Engineer: The target is a transglycosylase SLT domain-containing protein from a Verrucomicrobiales bacterium.

Target sequence: MIQKAKPRGSAIVTNFTSAARPRARLSCSTSSPTRRRNRTWPSANPAWPSAWPRNWPPGGNRAAPAPPATIIDVRRRRPKRRWLRWLLLLIVIDAAAFYWWWNNQVERRYNGIIRDAAAEFGVEHALIKAVIWQESRFDEKAVGQAGEIGLMQLMELAAFEWADEHGVHDFEYAHVFDPRTNILAGTYYLKTRLARYPRADDPLPYALADYNAGRAHVLRWAKEAARTNSALFLQNMDYPGTRRYIDQVTQRRDHYR

Starting nanobody, numbered sequentially: QVQLQESGGGLVQPGGSLRLSCAASGSISSDDYVGWYRQAPGKQREPVAISPDVDNTVYAEPVKGRFTISRDNAQNKVYLQMNSLKPEDTAVYYCWLVRMSSLTESWGQGTQVTVSS

Predicted starting complex, target first:
Amino acid sequence: MIQKAKPRGSAIVTNFTSAARPRARLSCSTSSPTRRRNRTWPSANPAWPSAWPRNWPPGGNRAAPAPPATIIDVRRRRPKRRWLRWLLLLIVIDAAAFYWWWNNQVERRYNGIIRDAAAEFGVEHALIKAVIWQESRFDEKAVGQAGEIGLMQLMELAAFEWADEHGVHDFEYAHVFDPRTNILAGTYYLKTRLARYPRADDPLPYALADYNAGRAHVLRWAKEAARTNSALFLQNMDYPGTRRYIDQVTQRRDHYR
Amino acid sequence: QVQLQESGGGLVQPGGSLRLSCAASGSISSDDYVGWYRQAPGKQREPVAISPDVDNTVYAEPVKGRFTISRDNAQNKVYLQMNSLKPEDTAVYYCWLVRMSSLTESWGQGTQVTVSS
């Protein structure tokens, strides 16, 4: 495999296992519809009398005093529905809090390895973490459509570049399912892409484009002044997916700083 | 290391179907990765379908909707049902397994699939 980059039109389709963040579909069956069906009159006004004139005595007695009856016990109608709505809100809030906590734990799980790789290869910790987020959403078992493996979605060539350079004996590609191996090999690969663009005013867009789309496309976009001017390089880029990749990784890196 | 043996390849007309079978010499755990790769003449080996576990599958874009990977852990077999075959599907198809407990790969010897009128 000559390029590390994912093929065009890539990322979204390749990562069905981002189910590591269980945001499937939150359901919020909403609101009770009928609060306003409040024909809740106090039904009984002080009783208008009675019922049946045919039996009223001449004494003008129009009605037996309506029993003051117990109008009371029925009026409290809907506390259950309002209470159910509050209960549903609590359930939603608890689910959101658990989901946020779970995602936070997943993102922190590899911080030690990321820090070690950053120190070893001189790559910013926040950048490594942003690439992991973009590539796998921290799913160490992720496999892409082109056979990319793990947290940094490594291709076979990238993994063996690291293994060969570091004298890793008996190395097999499946070893990059191990989170430490994956992050070390992926960070080395990212380091080498950053090092390819020493004359650029900012090597990061070039390195991320190299990582995502491959060197041949980077060379096509980095013609003339764009070889050193990263703003012009981004302007020349005709792959919307790669431009979005660069934006998302850069924004996420800033978030992790 | 698990031994893998493919079968079910052959010659088929465009639009036809084939079912590839892969027999494993040892048990396949529900956590083991199984899959199919293919290599056309003059090209590099590429993934076709990968099953990371019993509930999930990943397919290469050219084969989505036409190919289905499945596994039978009770019989230690992996299958690839190939429908609506095209001449571009002509390749040697390899069974692939990663034993996740040891992170070891196993490859089959390959079975030829030829789609030709």

Analyst: All structures and binding changes here are computed, and none is confirmed by measurement.

Engineer: If I50V/V58M were made, would binding suffer?

Analyst: Yes, it is predicted to suffer. These CDR2 residues originally rest against target V143 and Q145, respectively. The variant has no reliable pose, and either mutation could be responsible. The starting design stays as the reference.

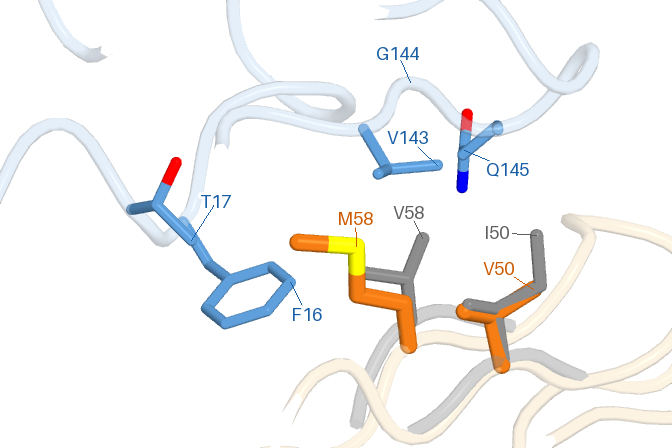
I50V/V58M near target V143, G144 and Q145, with old side chains gray, new ones orange and target residues blue. Throughout, dashed lines are the polar contacts of just the one model drawn; some don't hold up in repeat predictions, and the text doesn't count them.

Engineer: Is Y33W predicted to improve on the reference?

Analyst: No, it is a step backward. In CDR1, Y33 hydrogen-bonds to the backbone of target K141 and lies against V143 and F177. Tryptophan may be too bulky there, though the pose is too uncertain to tell.

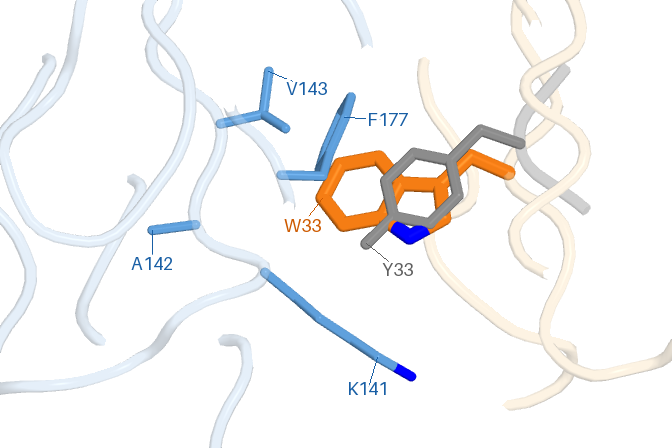
Y33W with target K141, V143 and F177.

Engineer: Which direction does binding move with V98Q?

Analyst: Downward, in the prediction. V98 in CDR3 touches target A174. A longer, polar glutamine probably suits that small nonpolar contact poorly, but no dependable pose emerges.

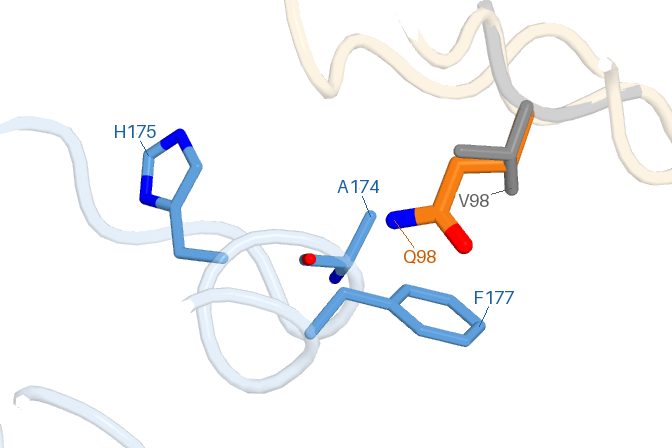
V98Q with target A174, H175 and F177.

Engineer: Would E105Y hurt binding?

Analyst: Yes, it is expected to. E105 in CDR3 touches target A174 and makes a backbone hydrogen bond to E172, despite their like charges. Tyrosine removes that repulsion, but its placement is uncertain and the loss goes unexplained.

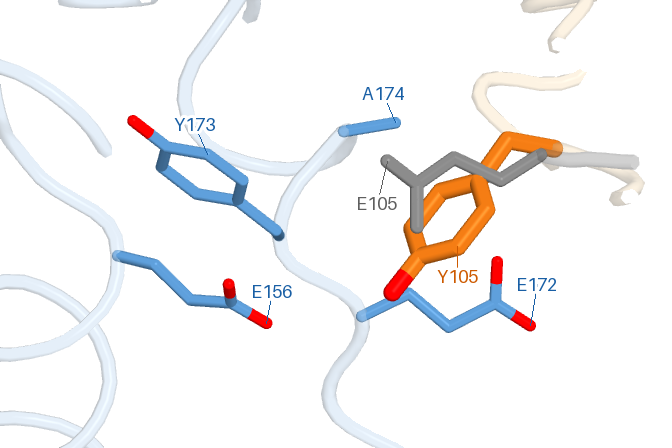
E105Y with target E172, Y173 and A174.

Engineer: Does Y33F/N56R beat the reference?

Analyst: Yes, it is a predicted improvement. F33 gives up the hydrogen bond but packs against target K141, V143 and F177. In CDR2, N56 had no stable contact, whereas R56 forms a salt bridge with target D139, although it sits near the positive K141.

The pose shifts, and target K141 gains hydrogen bonds from the backbones of binder D31 and P52, plus a salt bridge with D53. Neither mutation can take sole credit, and both enter the reference.

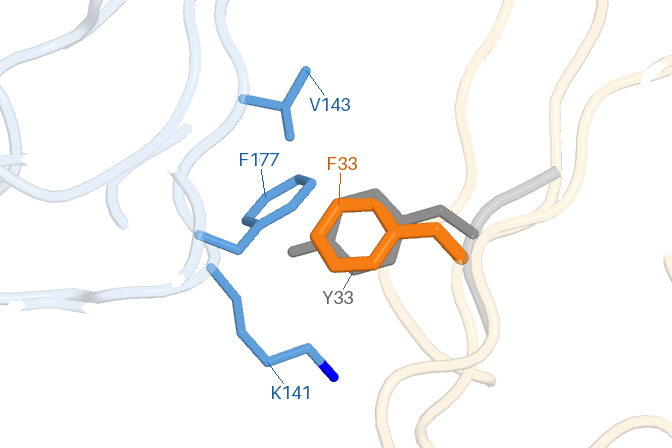
Y33F with target K141, V143 and F177.

Engineer: Which way does F33D/Y59L move binding?

Analyst: Sharply downward in the model, with no trustworthy pose. Aspartate puts a charge where F33 met the nonpolar V143 and F177 of the target, which is probably costly. Y59 in CDR2 bonded to target Q145 through its backbone, which leucine could in principle also do.

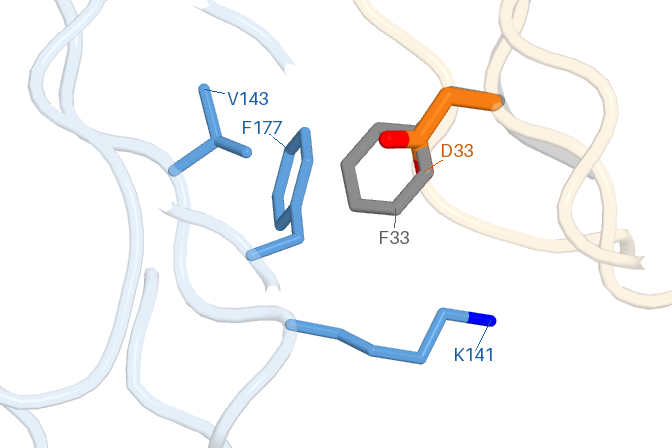
F33D with target K141, V143 and F177.

Engineer: If R56D/E105M were made, would binding suffer?

Analyst: Yes, predicted binding falls. M105 trades the repulsion with target E172 for packing against Y173 and A174, but D56 cannot pair with the negative D139. The pose moves, and those bonds from binder D31, P52 and D53 to K141 disappear. Losing this polar network plausibly outweighs the new packing.

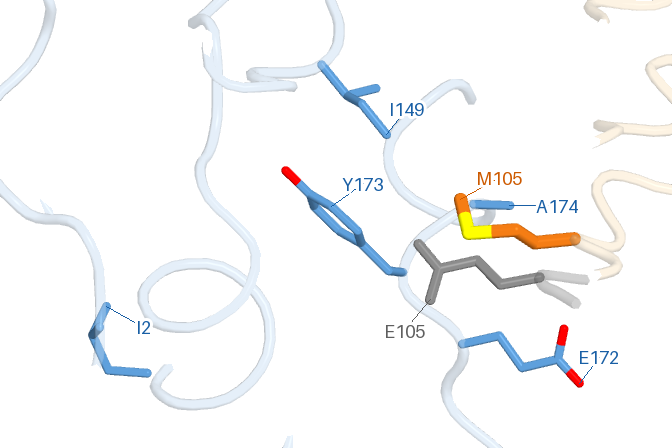
E105M with target E172, Y173 and A174.

Engineer: Is D31Y/D53Y an improvement?

Analyst: No, it is predicted to be far worse. D31 in CDR1 and D53 in CDR2 both form salt bridges with target K141, which neutral tyrosines cannot do. No reliable pose remains, suggesting that this lysine needs an acidic partner.

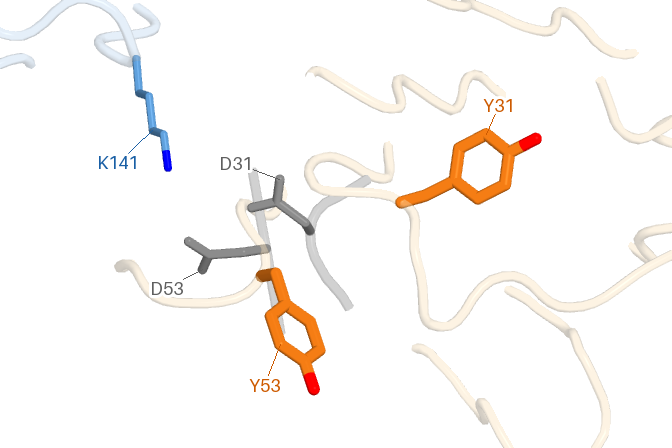
D31Y/D53Y with target K141.

Engineer: Where does binding go with E105Y on the current reference?

Analyst: Downward again, as modelled. Y105 lies against target E172 instead of A174, and the shifted pose separates binder F33 from target K141. Relieving the repulsion apparently does not make up for the disturbed packing.

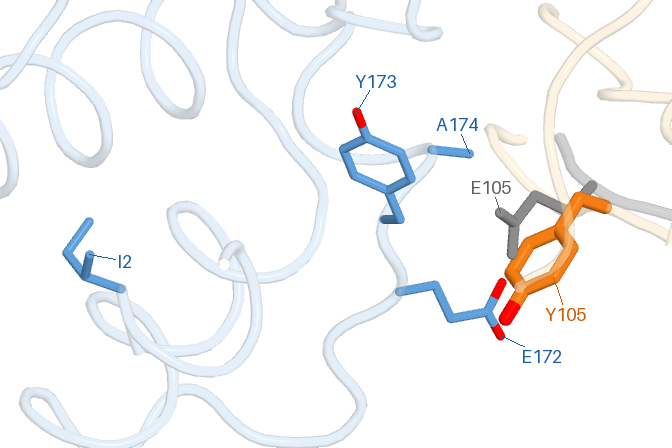
E105Y with target E172, Y173 and A174.

Engineer: Would D31M/L103A weaken binding?

Analyst: Yes, the predicted loss is large. M31 keeps the backbone hydrogen bond to target K141 but loses the salt bridge. In CDR3, L103 rested against target D178, whereas alanine only grazes H175 in a shifted pose. Both losses may contribute.

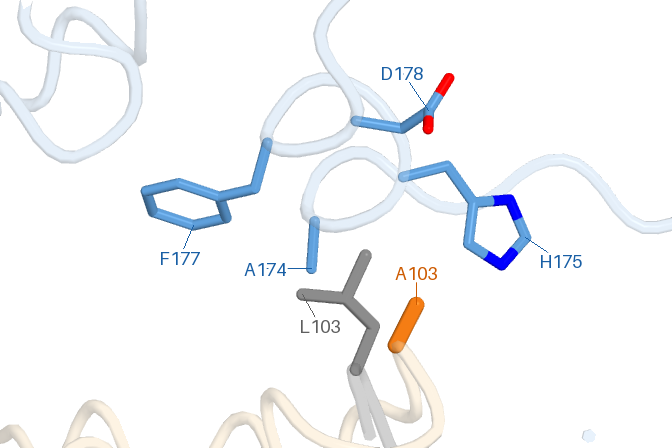
L103A with target H175, F177 and D178.

Engineer: Does L103S alone improve on the reference?

Analyst: No, it is a predicted step backward. Serine loses the contact with target D178 and only brushes A174 and H175. This single mutation suggests that leucine's reach and nonpolar bulk matter against that helix and the loop after it.

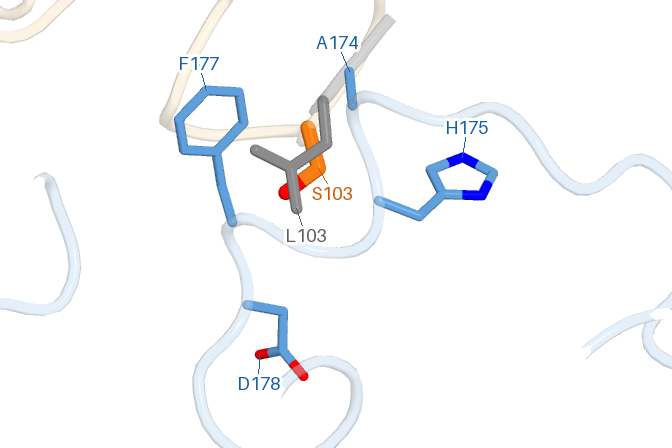
L103S with target A174, H175 and D178.

Engineer: Which direction does binding move with F33L/P52R?

Analyst: Upward, by prediction. P52 in CDR2 offered only a backbone hydrogen bond to target K141. R52 forms a salt bridge with D139, bonds to the backbone of K141 and packs along that residue. L33 keeps only F177 of phenylalanine's three partners.

As the pose shifts, binder L103 reaches target F177 and R56 moves away from the like-charged K141, though D31's backbone bond and D53's salt bridge are lost. The arginine may drive the gain, but it is not tested alone. Both mutations join the reference.

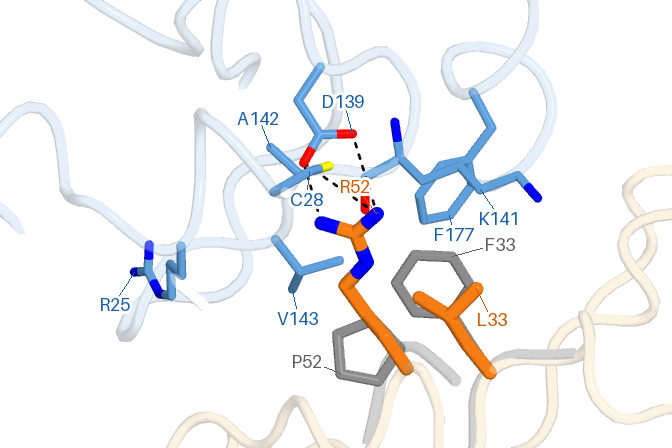
F33L/P52R with target D139, K141, V143 and F177.

Engineer: If L33V were made, would binding suffer?

Analyst: No, it is actually expected to improve. Valine touches target F177 just as leucine does, so the contacts do not explain the gain. The pose shifts, perhaps because a compact side chain lets its neighbors settle better. V33 is carried forward.

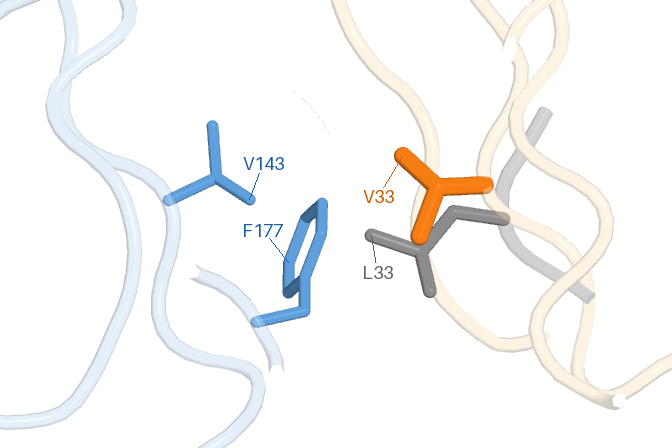
L33V with target V143 and F177.

Engineer: Is Y59L/M100D better than the reference?

Analyst: No, it is a large step backward in the prediction. Binder residue 59 only skims target Q145, before and after. M100 in CDR3 packs against target K141 and F177, while D100 forms a salt bridge with K141 but leaves F177. The pose shifts and binder D31 regains its backbone bond, yet these polar gains seem a poor exchange for covering the aromatic ring.

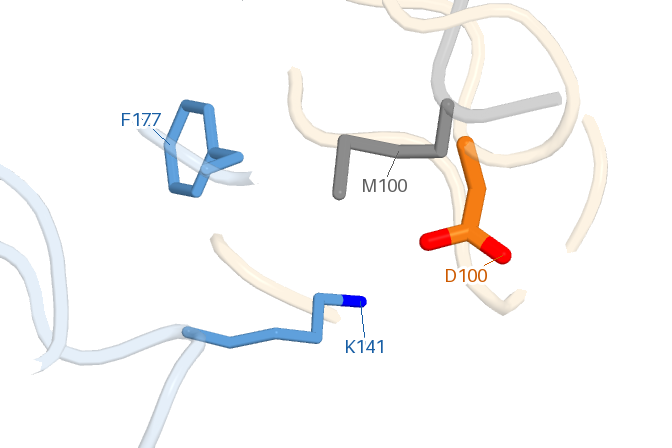
M100D with target K141 and F177.

Engineer: Which way does binding move with V98I/L103G?

Analyst: Steeply downward, as computed, and no credible pose is found. V98 was touching target A174 and F177, and L103 lay across H175, F177 and D178. Glycine removes that side chain entirely, in line with the other losses on shortening it, though isoleucine might also crowd its site.

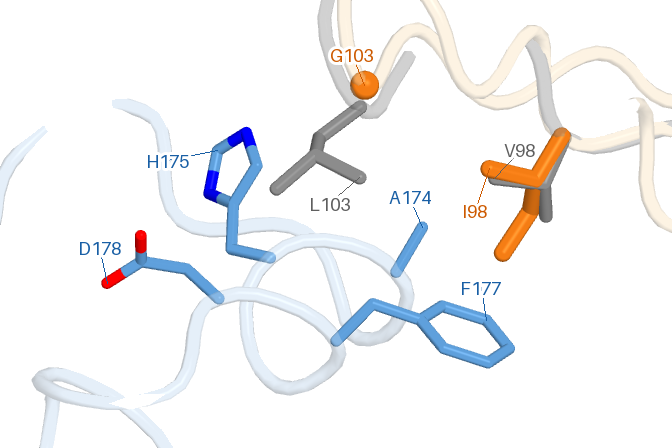
V98I/L103G with target A174, H175, F177 and D178.

Engineer: Which design is best overall?

Analyst: The one carrying Y33V/P52R/N56R. It is predicted to bind far better than the start, with a confidently modelled interface.

Final sequence: QVQLQESGGGLVQPGGSLRLSCAASGSISSDDVVGWYRQAPGKQREPVAISRDVDRTVYAEPVKGRFTISRDNAQNKVYLQMNSLKPEDTAVYYCWLVRMSSLTESWGQGTQVTVSS

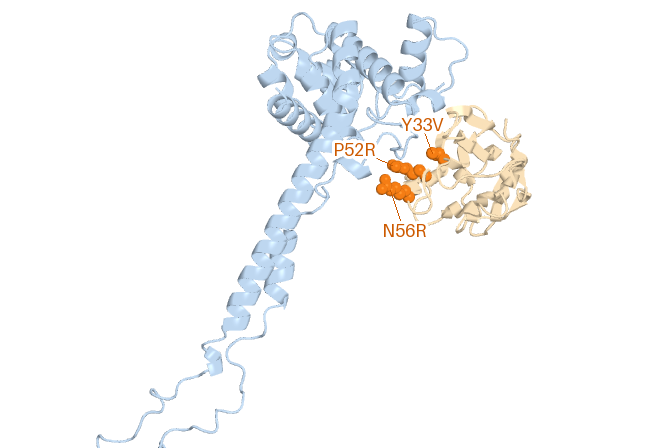
The final complex, with the target pale blue, the binder pale orange and side chains that differ from the start as orange spheres.

Engineer: What does this target want from a binder?

Analyst: The predictions favor complementary charges at the target's D139 and K141 loop: binder R52 and R56 for the aspartate, and D31 for the lysine. Around target F177, they favor nonpolar side chains, with compact valines at binder positions 33 and 98 and the longer M100 and L103. Binder P47, I50 and V58 add packing along the target loop from V143 to G147. E105 is favored over the replacements tried, despite neighboring target E172.

The predictions argue against tryptophan at binder position 33, glutamine at 98, tyrosine at 105 and shortening L103. With less certainty, since those mutations come in pairs, they also disfavor aspartate at 33 or 100 and removing the charges that pair with target D139 and K141.